# Fitting a nanobody to a phage ABA sandwich protein

The surface this nanobody covers is a patchwork of helices, strands and loops, with charged side chains set among greasy ones. It belongs to a phage ABA sandwich domain-containing protein from Paenibacillus, and the sequence here may be just one domain. Every structure and binding outcome below comes from computer prediction, with nothing measured at the bench.

Target sequence: MTYTVEQIRQQPAGEQLDARLASAFGWEHYFAKTGIVVKRQDGKTFHAHLSTTWSGMELVVEEMRAEYSLELSVPGKRYGDRWAARFGIYSEHAFAETAPHAVAIAALLALKGETA

Starting nanobody: EVQLVESGGGLVQPGGSLRLSCAASGVTSSDNVMGWFRQAPGKGREFVATHVSYEGLRRTNYADSVKGRFTISRDNAGNSVYLQMNSLRAEDTAVYYCLFQPIVNGIVYPDDKYWGQGTQVTVSS

Folding the sequences together gives this model.
């Protein structure tokens, strides 16, 4: 199933969004009581609260920075009262109440058009 | 049942190029991971490159040791994956295995992997 931009933007932070990111990155994963556990291609394993914690957000940024710059804006400034994130200058902005959530959505939006 | 057939291996001098191909049959979903791992004698399988296709999202990833030299690609039908290997070095000598992992209900399960038989790449003077 292919999701639209609007369906991606409406996803809540949590395990389902985390699983979608893990699948989009090709990371093996399973659901544990404490959240999703991911295994990257290099064999490293993490408890990956990708959309709900700053440490999880770091994993997303580390994966995306190979091809994309990150723009991250705090609430109450340029982009209104929510966190705003974008990977690359041609991707759409994501907006959310927390930075990890905004960055998670921005990552999926950037990957939606990738053809390689 | 998914089956994978690799080709394109061989003997090449340092600095040379090879292109590996892997054709998958029995694929029933466009949501999957395909890629390449390699194994030198006496070592475990080492990640080389993956190409992910998932819900219209696409992502490539490379081991640090091959970035800038190897390029993974997939045909338009999504059933074949290729590895263009340039600037080959002696350390690239290994058996290269094609990997296929289905994405089932949005999950990449660790135990749900399919491997090809492997193709030998030898980089030697």
């Amino acid at each position: 199933m292919t999701y639209t931009v609007e369906q991606i933007r409406q996803q809540p932070a949590g395990e389902q969004l985390d699983a979608r990111l893990a699948s989009a990155f090709g990371w093996e994963h399973y659901f544990a009581k404490t959240g999703i556990v991911v295994k990257r291609q290099d064999g490293k394993t993490f408890h990956a609260h990708l959309s709900t914690t700053w440490s999880g957000m770091e994993l997303v940024v580390e994966e995306m920075r190979a091809e994309y710059s990150l723009e991250l804006s705090v609430p109450g400034k340029r982009y209104g009262d929510r966190w705003a994130a974008r990977f690359g200058i041609y991707s759409e902005h994501a907006f959310a109440e927390t930075a990890p959530h905004a960055v998670a959505i921005a990552a999926l939006l950037a990957l939606k058009g990738e053809t390689a | 049942e998914v089956q994978l057939v690799e080709s394109g291996g061989g003997l090449v001098q340092p600095g040379g190029s090879l292109r590996l191909s892997c054709a998958a049959s029995g694929v029933t979903s466009s949501d999957n991971v395909m890629g390449w791992f390699r194994q030198a004698p006496g070592k475990g399988r080492e990640f080389v490159a993956t190409h992910v296709s998932y819900e219209g999202l696409r992502r490539t990833n490379y081991a640090d040791s091959v970035k800038g030299r190897f390029t993974i690609s997939r045909d338009n039908a999504g059933n074949s994956v290729y590895l263009q290997m340039n600037s080959l070095r002696a350390e690239d000598t290994a058996v290269y295995y094609c990997l296929f992992q289905p994405i089932v209900n949005g999950i990449v399960y660790p135990d749900d992997k399919y491997w090809g038989q492997g193709t030998q790449v030898t980089v030697s003077s």

Residues are numbered sequentially along each chain, not by an antibody scheme. In the starting model, the binder's CDR2 loop lies against the target's helices, while CDR3 meets the strand around target Glu28 and His29. Each variant is built on, and compared with, the best design so far, called the baseline.

1. Binder Leu57, in CDR2, rests against target Leu111 and Lys112. Can we order L57I without worrying about losing binding? Yes, binding is predicted to improve, and the mutation joins the baseline. Isoleucine touches the same pair, while binder Val52 loses contact with target Gly26. The branched shape may suit this helical patch, but the contacts don't explain the gain.

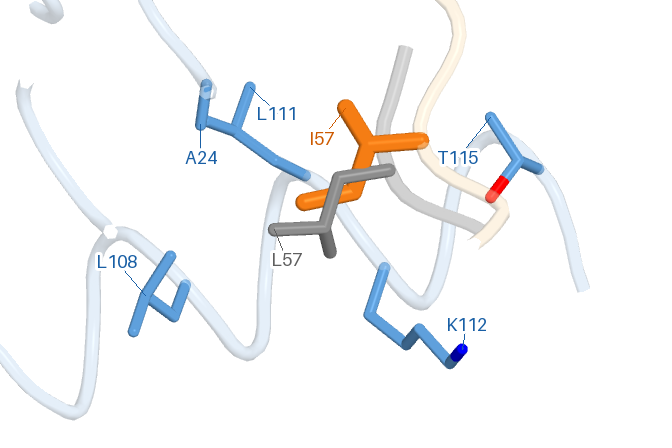
L57I near target Leu111 and Lys112, with the old side chain in gray, the new one in orange and target residues in blue. The close-ups each come from a single predicted structure, whose polar contacts are dashed; the description keeps to bonds found in a majority of the models.

2. Binder Glu55, also in CDR2, forms a salt bridge with target Arg20, and its backbone hydrogen-bonds to target Lys112. Does E55H make the binder less sticky? Yes, it is predicted to be less sticky, so glutamate stays. The model cannot place histidine with confidence. Losing the negative charge opposite the arginine is a likely cause.

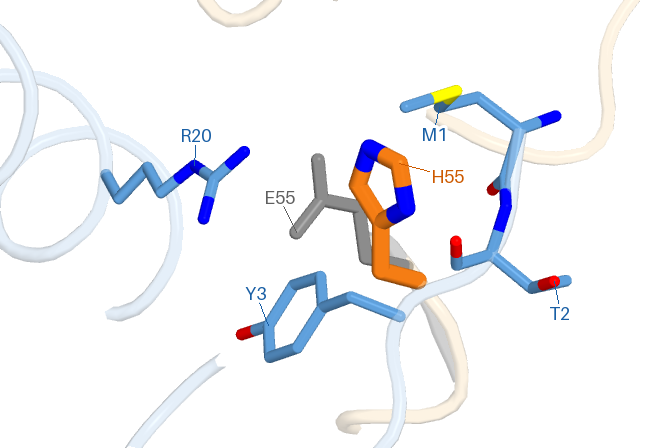
E55H with target Met1, Thr2, Tyr3 and Arg20.

3. Binder Tyr54 lies on target Arg20, Ser23 and Ala24, and Gln101 in CDR3 hydrogen-bonds to target Glu28. With Y54F and Q101T together, would the binder hold on more firmly? No, less firmly, by the prediction, and the pair is dropped. Phenylalanine keeps the tyrosine's contacts, but threonine has no stable partner. The lost bond to Glu28 is a suspect, though this variant cannot separate the two mutations.

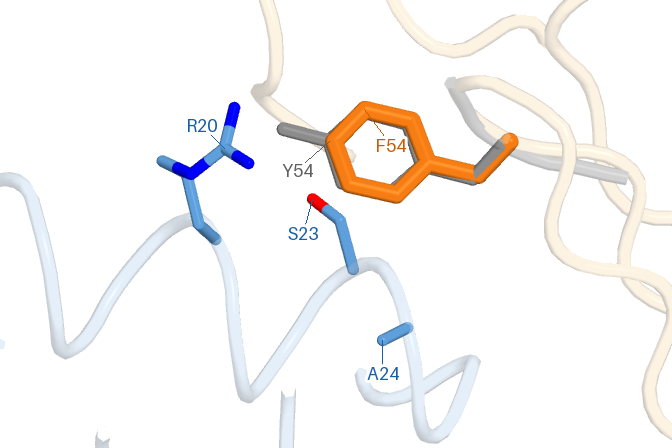
Y54F with target Arg20, Ser23 and Ala24.

4. Binder Pro110, in CDR3, sits against target Glu28. Is P110I safe to order? No, predicted binding drops sharply, and proline stays. The variant has no reliable pose to inspect. Proline restricts the backbone, so it may hold CDR3 in a shape that fits the target's strand.

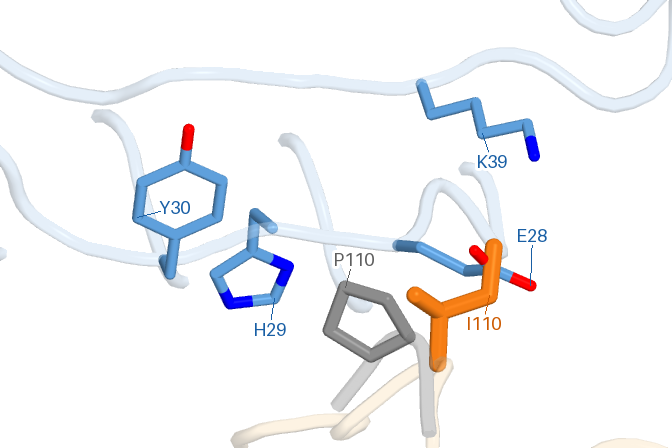
P110I laid onto the earlier design's pose, with target Glu28, His29, Tyr30 and Lys39.

5. Binder Glu55 pairs with target Arg20 and reaches target Lys112 through its backbone. Does E55S leave the binder less sticky? Yes, the prediction is for weaker binding, and the baseline stands. Serine's placement is uncertain, but a short, neutral side chain presumably cannot replace the salt bridge.

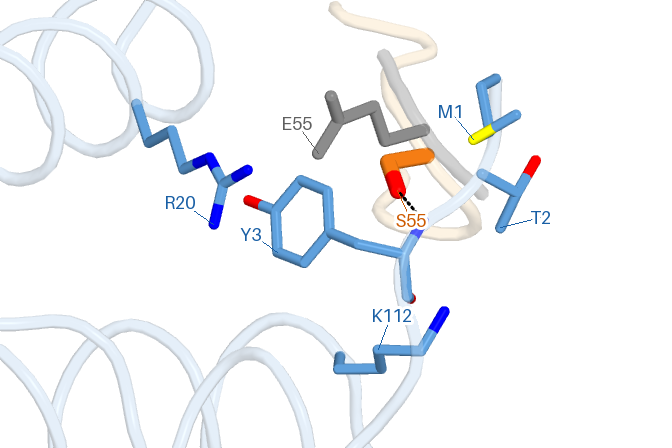
E55S with target Tyr3, Arg20 and Lys112.

6. Binder Thr50, in CDR2, hydrogen-bonds to target Gln41. Would T50L give a firmer hold? Yes, the modelled hold is firmer, and leucine is carried forward. It gives up the hydrogen bond and nestles against target Gly26 and Gln41. Glycine has no side chain to cover its backbone, so a larger, greasy neighbour may fill space that threonine leaves open.

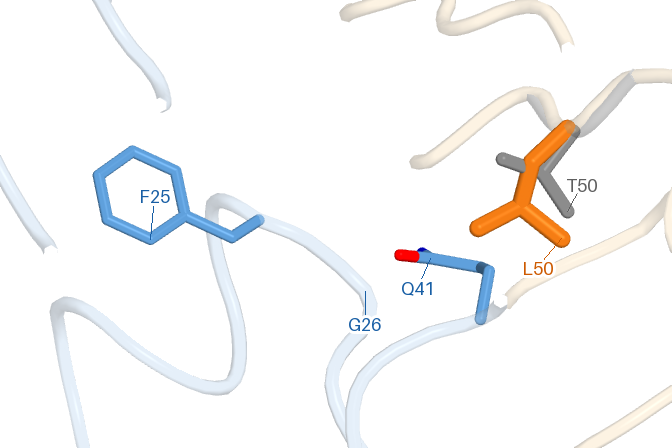
T50L with target Phe25, Gly26 and Gln41.

7. In this baseline, binder Glu55 touches target Tyr3 as well as bridging to target Arg20. Can we order E55Q without risking binding? No, binding is expected to fall steeply, so the mutation is discarded. No trustworthy pose emerges. Glutamine has nearly the shape of glutamate but no charge, which points to the charge as what matters.

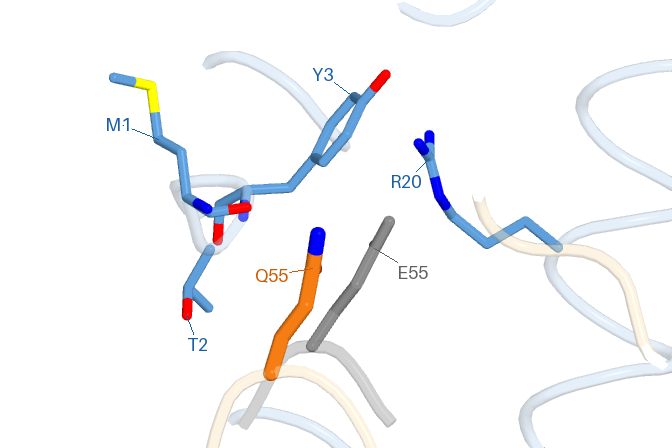
E55Q laid onto the earlier design's pose, with target Met1, Thr2, Tyr3 and Arg20.

8. Binder Asn105, in CDR3, has no lasting contact with the target. Does N105G make the binder less sticky? No, it is predicted to be about equally sticky, and the baseline keeps asparagine. Glycine finds no partner either, so this side chain seems to contribute little.

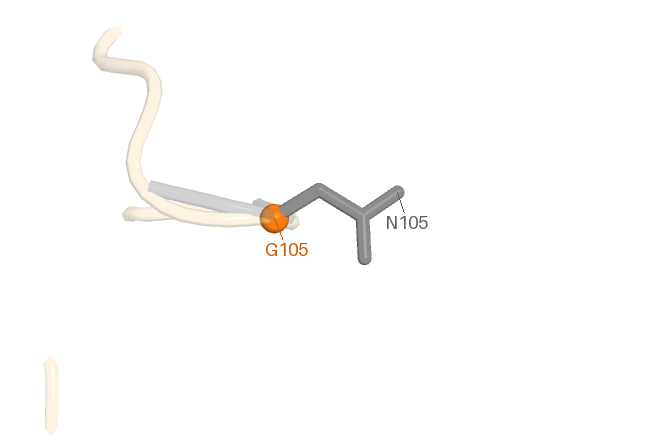
N105G, with no target residue close enough to draw.

9. Binder Tyr54 covers target Arg20, Ser23 and Ala24. Would the binder grip more firmly with Y54T? No, the computed grip is far weaker, and tyrosine stays. The model settles on no convincing pose. Threonine keeps a hydroxyl group but is probably too small to cover the stretch of helix that the ring spans.

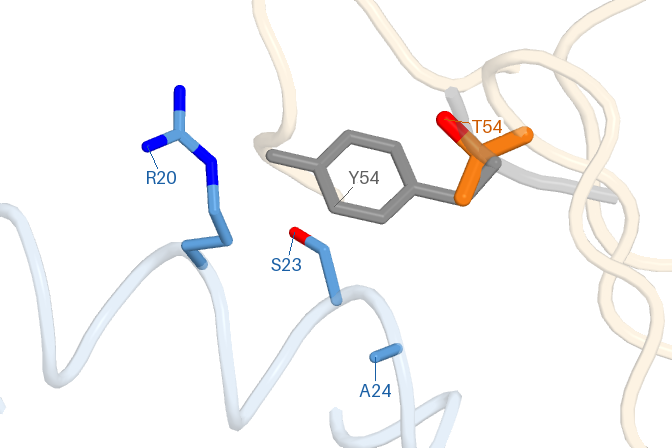
Y54T laid onto the earlier design's pose, with target Arg20, Ser23 and Ala24.

10. Binder Asp31, in CDR1, makes no consistent contact with the target. Can we order D31E and expect to keep binding? Yes, predicted binding improves, and the mutation enters the baseline. The longer glutamate has no steady partner either, and binder Gly56 loses a backbone hydrogen bond to target Thr115. The contacts offer no explanation for this gain.

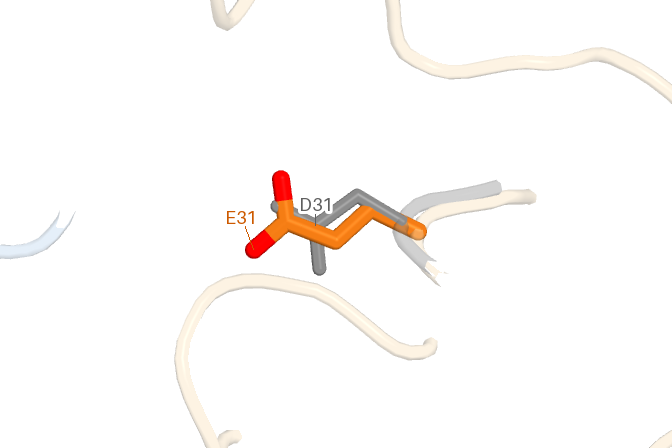
D31E, with no target residue close enough to draw.

11. The ring of binder Tyr54 still rests on target Arg20, Ser23 and Ala24. Is the binder less sticky with Y54F alone? No, about as sticky in the prediction, so the baseline is unchanged. Phenylalanine touches the same residues, suggesting that the hydroxyl is dispensable. That also makes Q101T the likelier cause of the loss in variant 3, although the baseline has changed since.

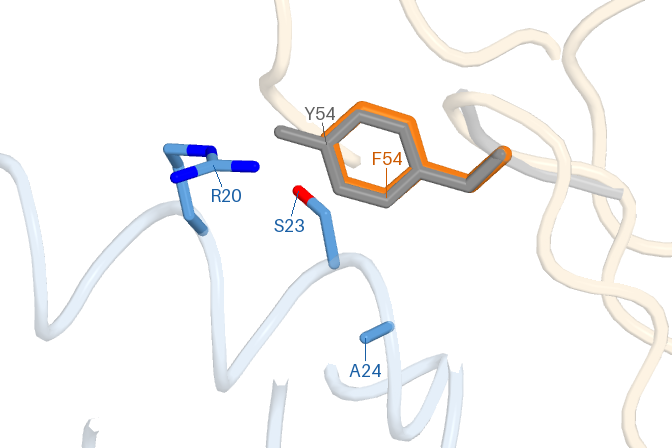
Y54F with target Arg20, Ser23 and Ala24.

12. Would Y54S, replacing the binder tyrosine that lies across target Arg20, Ser23 and Ala24, tighten the hold? No, the predicted hold is much looser, and serine is not kept. Its pose is unreliable. Taken with the threonine and phenylalanine results, this suggests that the helix needs a broad, flat ring against it, and that a hydroxyl is no substitute.

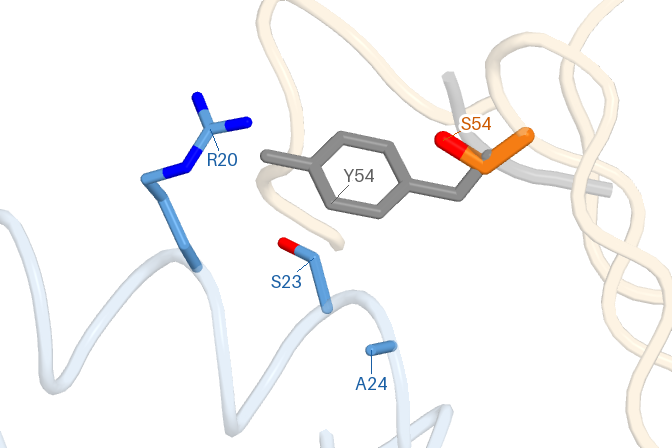
Y54S laid onto the earlier design's pose, with target Arg20, Ser23 and Ala24.

13. Binder Glu55 has its salt bridge to target Arg20 and its backbone bond to target Lys112. Can we order E55Y without losing binding? No, a large drop is predicted, and glutamate remains. Tyrosine leans on target Met1 and Tyr3 instead. Elsewhere, binder Ile103 gains contact with target Ser23, and binder Val108 loses target Trp27. The new packing apparently cannot make up for the charge, which every replacement tried here lacks.

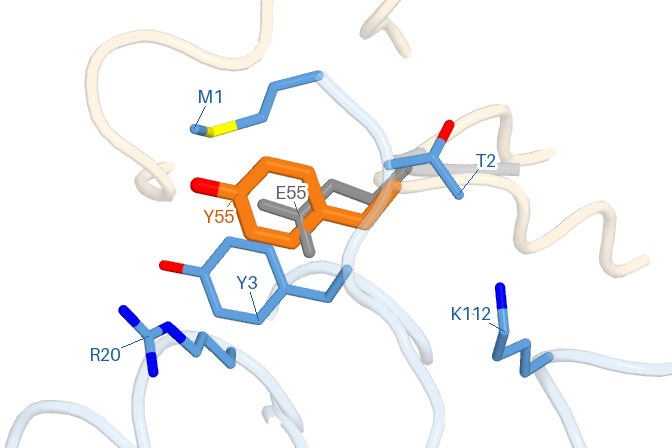
E55Y with target Met1, Tyr3, Arg20 and Lys112.

14. Binder Tyr54 sits on target Arg20, Ser23 and Ala24, while binder Gln101 hydrogen-bonds to target Glu28. Do Y54F and Q101K together make the binder less sticky? No, it is predicted to become stickier, and both are carried forward. Phenylalanine keeps the ring's contacts. Lysine lies along Glu28, forms a salt bridge with it and hydrogen-bonds to the backbone of target Gly26. Elsewhere, binder Gly56 and Lys67 gain hydrogen bonds to target Thr115 and Ala66, while binder Asn61 and Pro110 lose their holds on target Glu63 and Glu28. Since Y54F alone changes little on the same baseline, the lysine and its complementary charge probably deserve the credit.

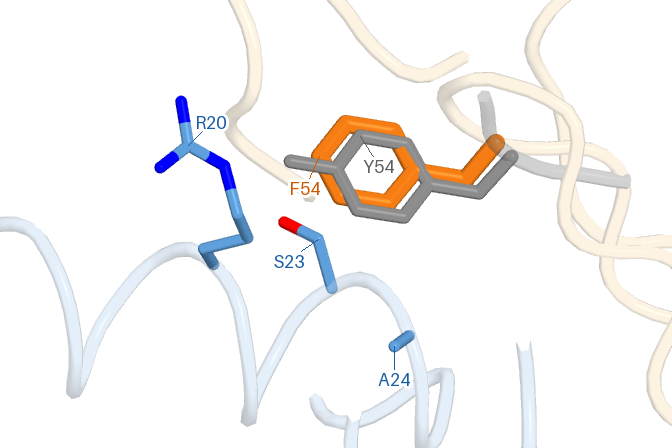
Y54F with target Arg20, Ser23 and Ala24.

15. In CDR3, binder Ile103 grazes target Ser23, and Pro110 only brushes target Glu28, His29 and Tyr30. Would I103T with P110A hold the target more firmly? No, far less firmly in the model, so neither is kept. Threonine has no stable contact, and alanine brushes the same residues as proline. Binder Leu50 gains contact with target Gly26, but binder Arg59, Lys67 and Lys101 lose contacts with target Phe25, Ala66 and Glu28, respectively. A change in loop shape would fit the P110I result, but either mutation could be responsible.

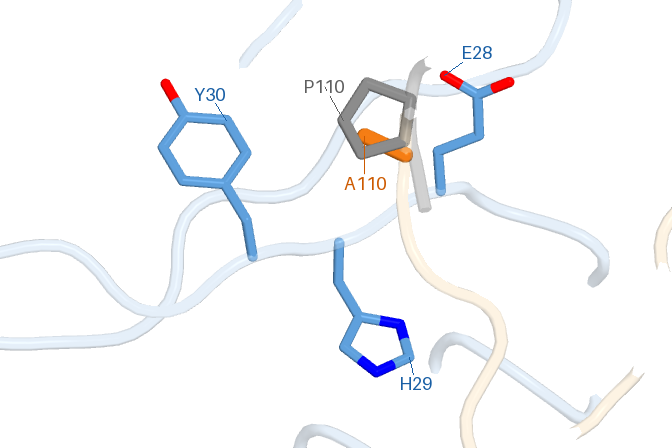
P110A with target Glu28, His29 and Tyr30.

16. Binder Val104, in CDR3, has no steady partner on the target. Is V104I safe to order? Yes, binding is expected to hold about steady, though without a clear gain the baseline keeps valine. Isoleucine makes no lasting contact either, so its extra carbon probably has nothing to rest on.

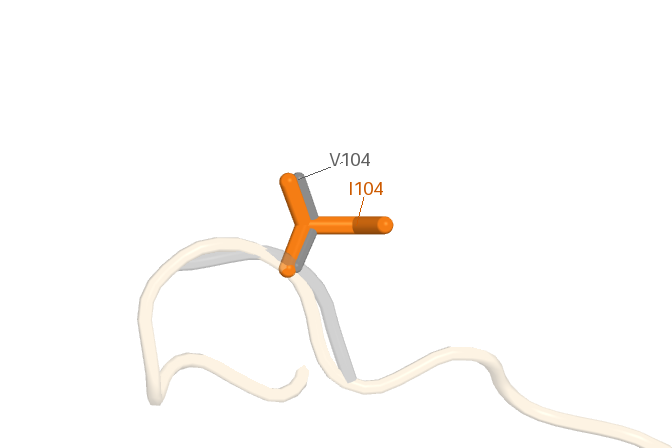
V104I, with no target residue close enough to draw.

17. Binder Asn105 still makes no regular contact with the target. On the present baseline, does N105G reduce stickiness? No, predicted stickiness is about the same, and asparagine stays. Glycine again has no partner, which suggests that the intervening mutations have given this position no new role.

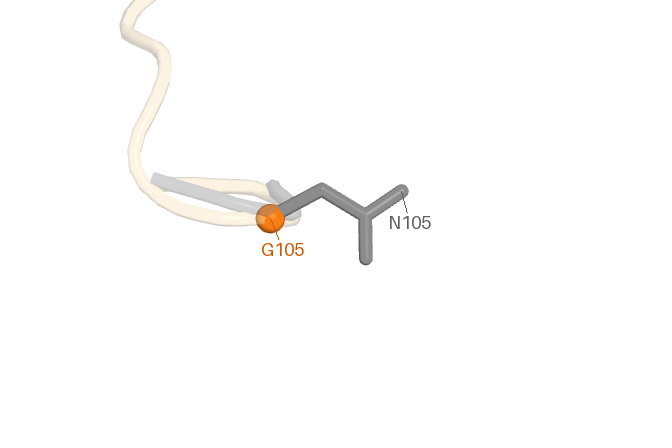
N105G, with no target residue close enough to draw.

18. Binder Ser29, in CDR1, has no persistent contact with the target. Would S29Y make the hold firmer? No, the computed hold is about as firm as before, and serine is retained. Even the much larger tyrosine finds no stable contact, probably because this position is too far from the target.

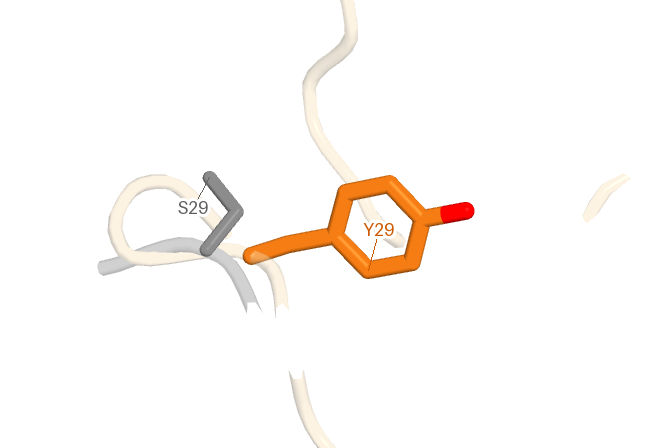
S29Y, with no target residue close enough to draw.

The best design overall is the one from variant 14, carrying D31E, T50L, Y54F, L57I and Q101K. Its predicted binding is far better than the starting nanobody's, and its interface is modelled with confidence.

Final nanobody: EVQLVESGGGLVQPGGSLRLSCAASGVTSSENVMGWFRQAPGKGREFVALHVSFEGIRRTNYADSVKGRFTISRDNAGNSVYLQMNSLRAEDTAVYYCLFKPIVNGIVYPDDKYWGQGTQVTVSS

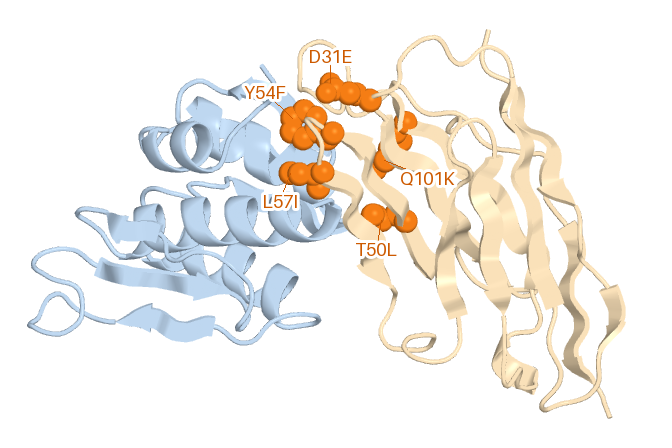
The whole final complex, with the target in pale blue, the binder in pale orange and the side chains that differ from the start as orange spheres.

So what does this target want from a binder? In CDR2, the predictions favor an aromatic ring at position 54, over target Arg20, Ser23 and Ala24, and a negatively charged glutamate at 55, opposite Arg20. They also favor greasy side chains nearby: leucine at 50 against target Gln41, and isoleucine at 57 against target Leu111. In CDR3, they favor a long, positive lysine at 101, facing target Glu28, and keeping proline at 110. Glutamate at 31 is preferred for reasons the contacts leave unclear.

Other parts of the modelled interface go untested. Binder Arg59 and Lys113 form salt bridges with target Glu63 and Glu28, binder Ile107 rests on target His29 and Phe31, and binder Val108 pairs its backbone with His29.

The predictions argue against removing the charge at 55, putting a small polar residue at 54 or placing isoleucine at 110. They also disfavor threonine at 101 and the I103T and P110A pair, though none of those three mutations is tested alone. The mutations tried at 29, 104 and 105, which have no steady hold on the target, make little predicted difference.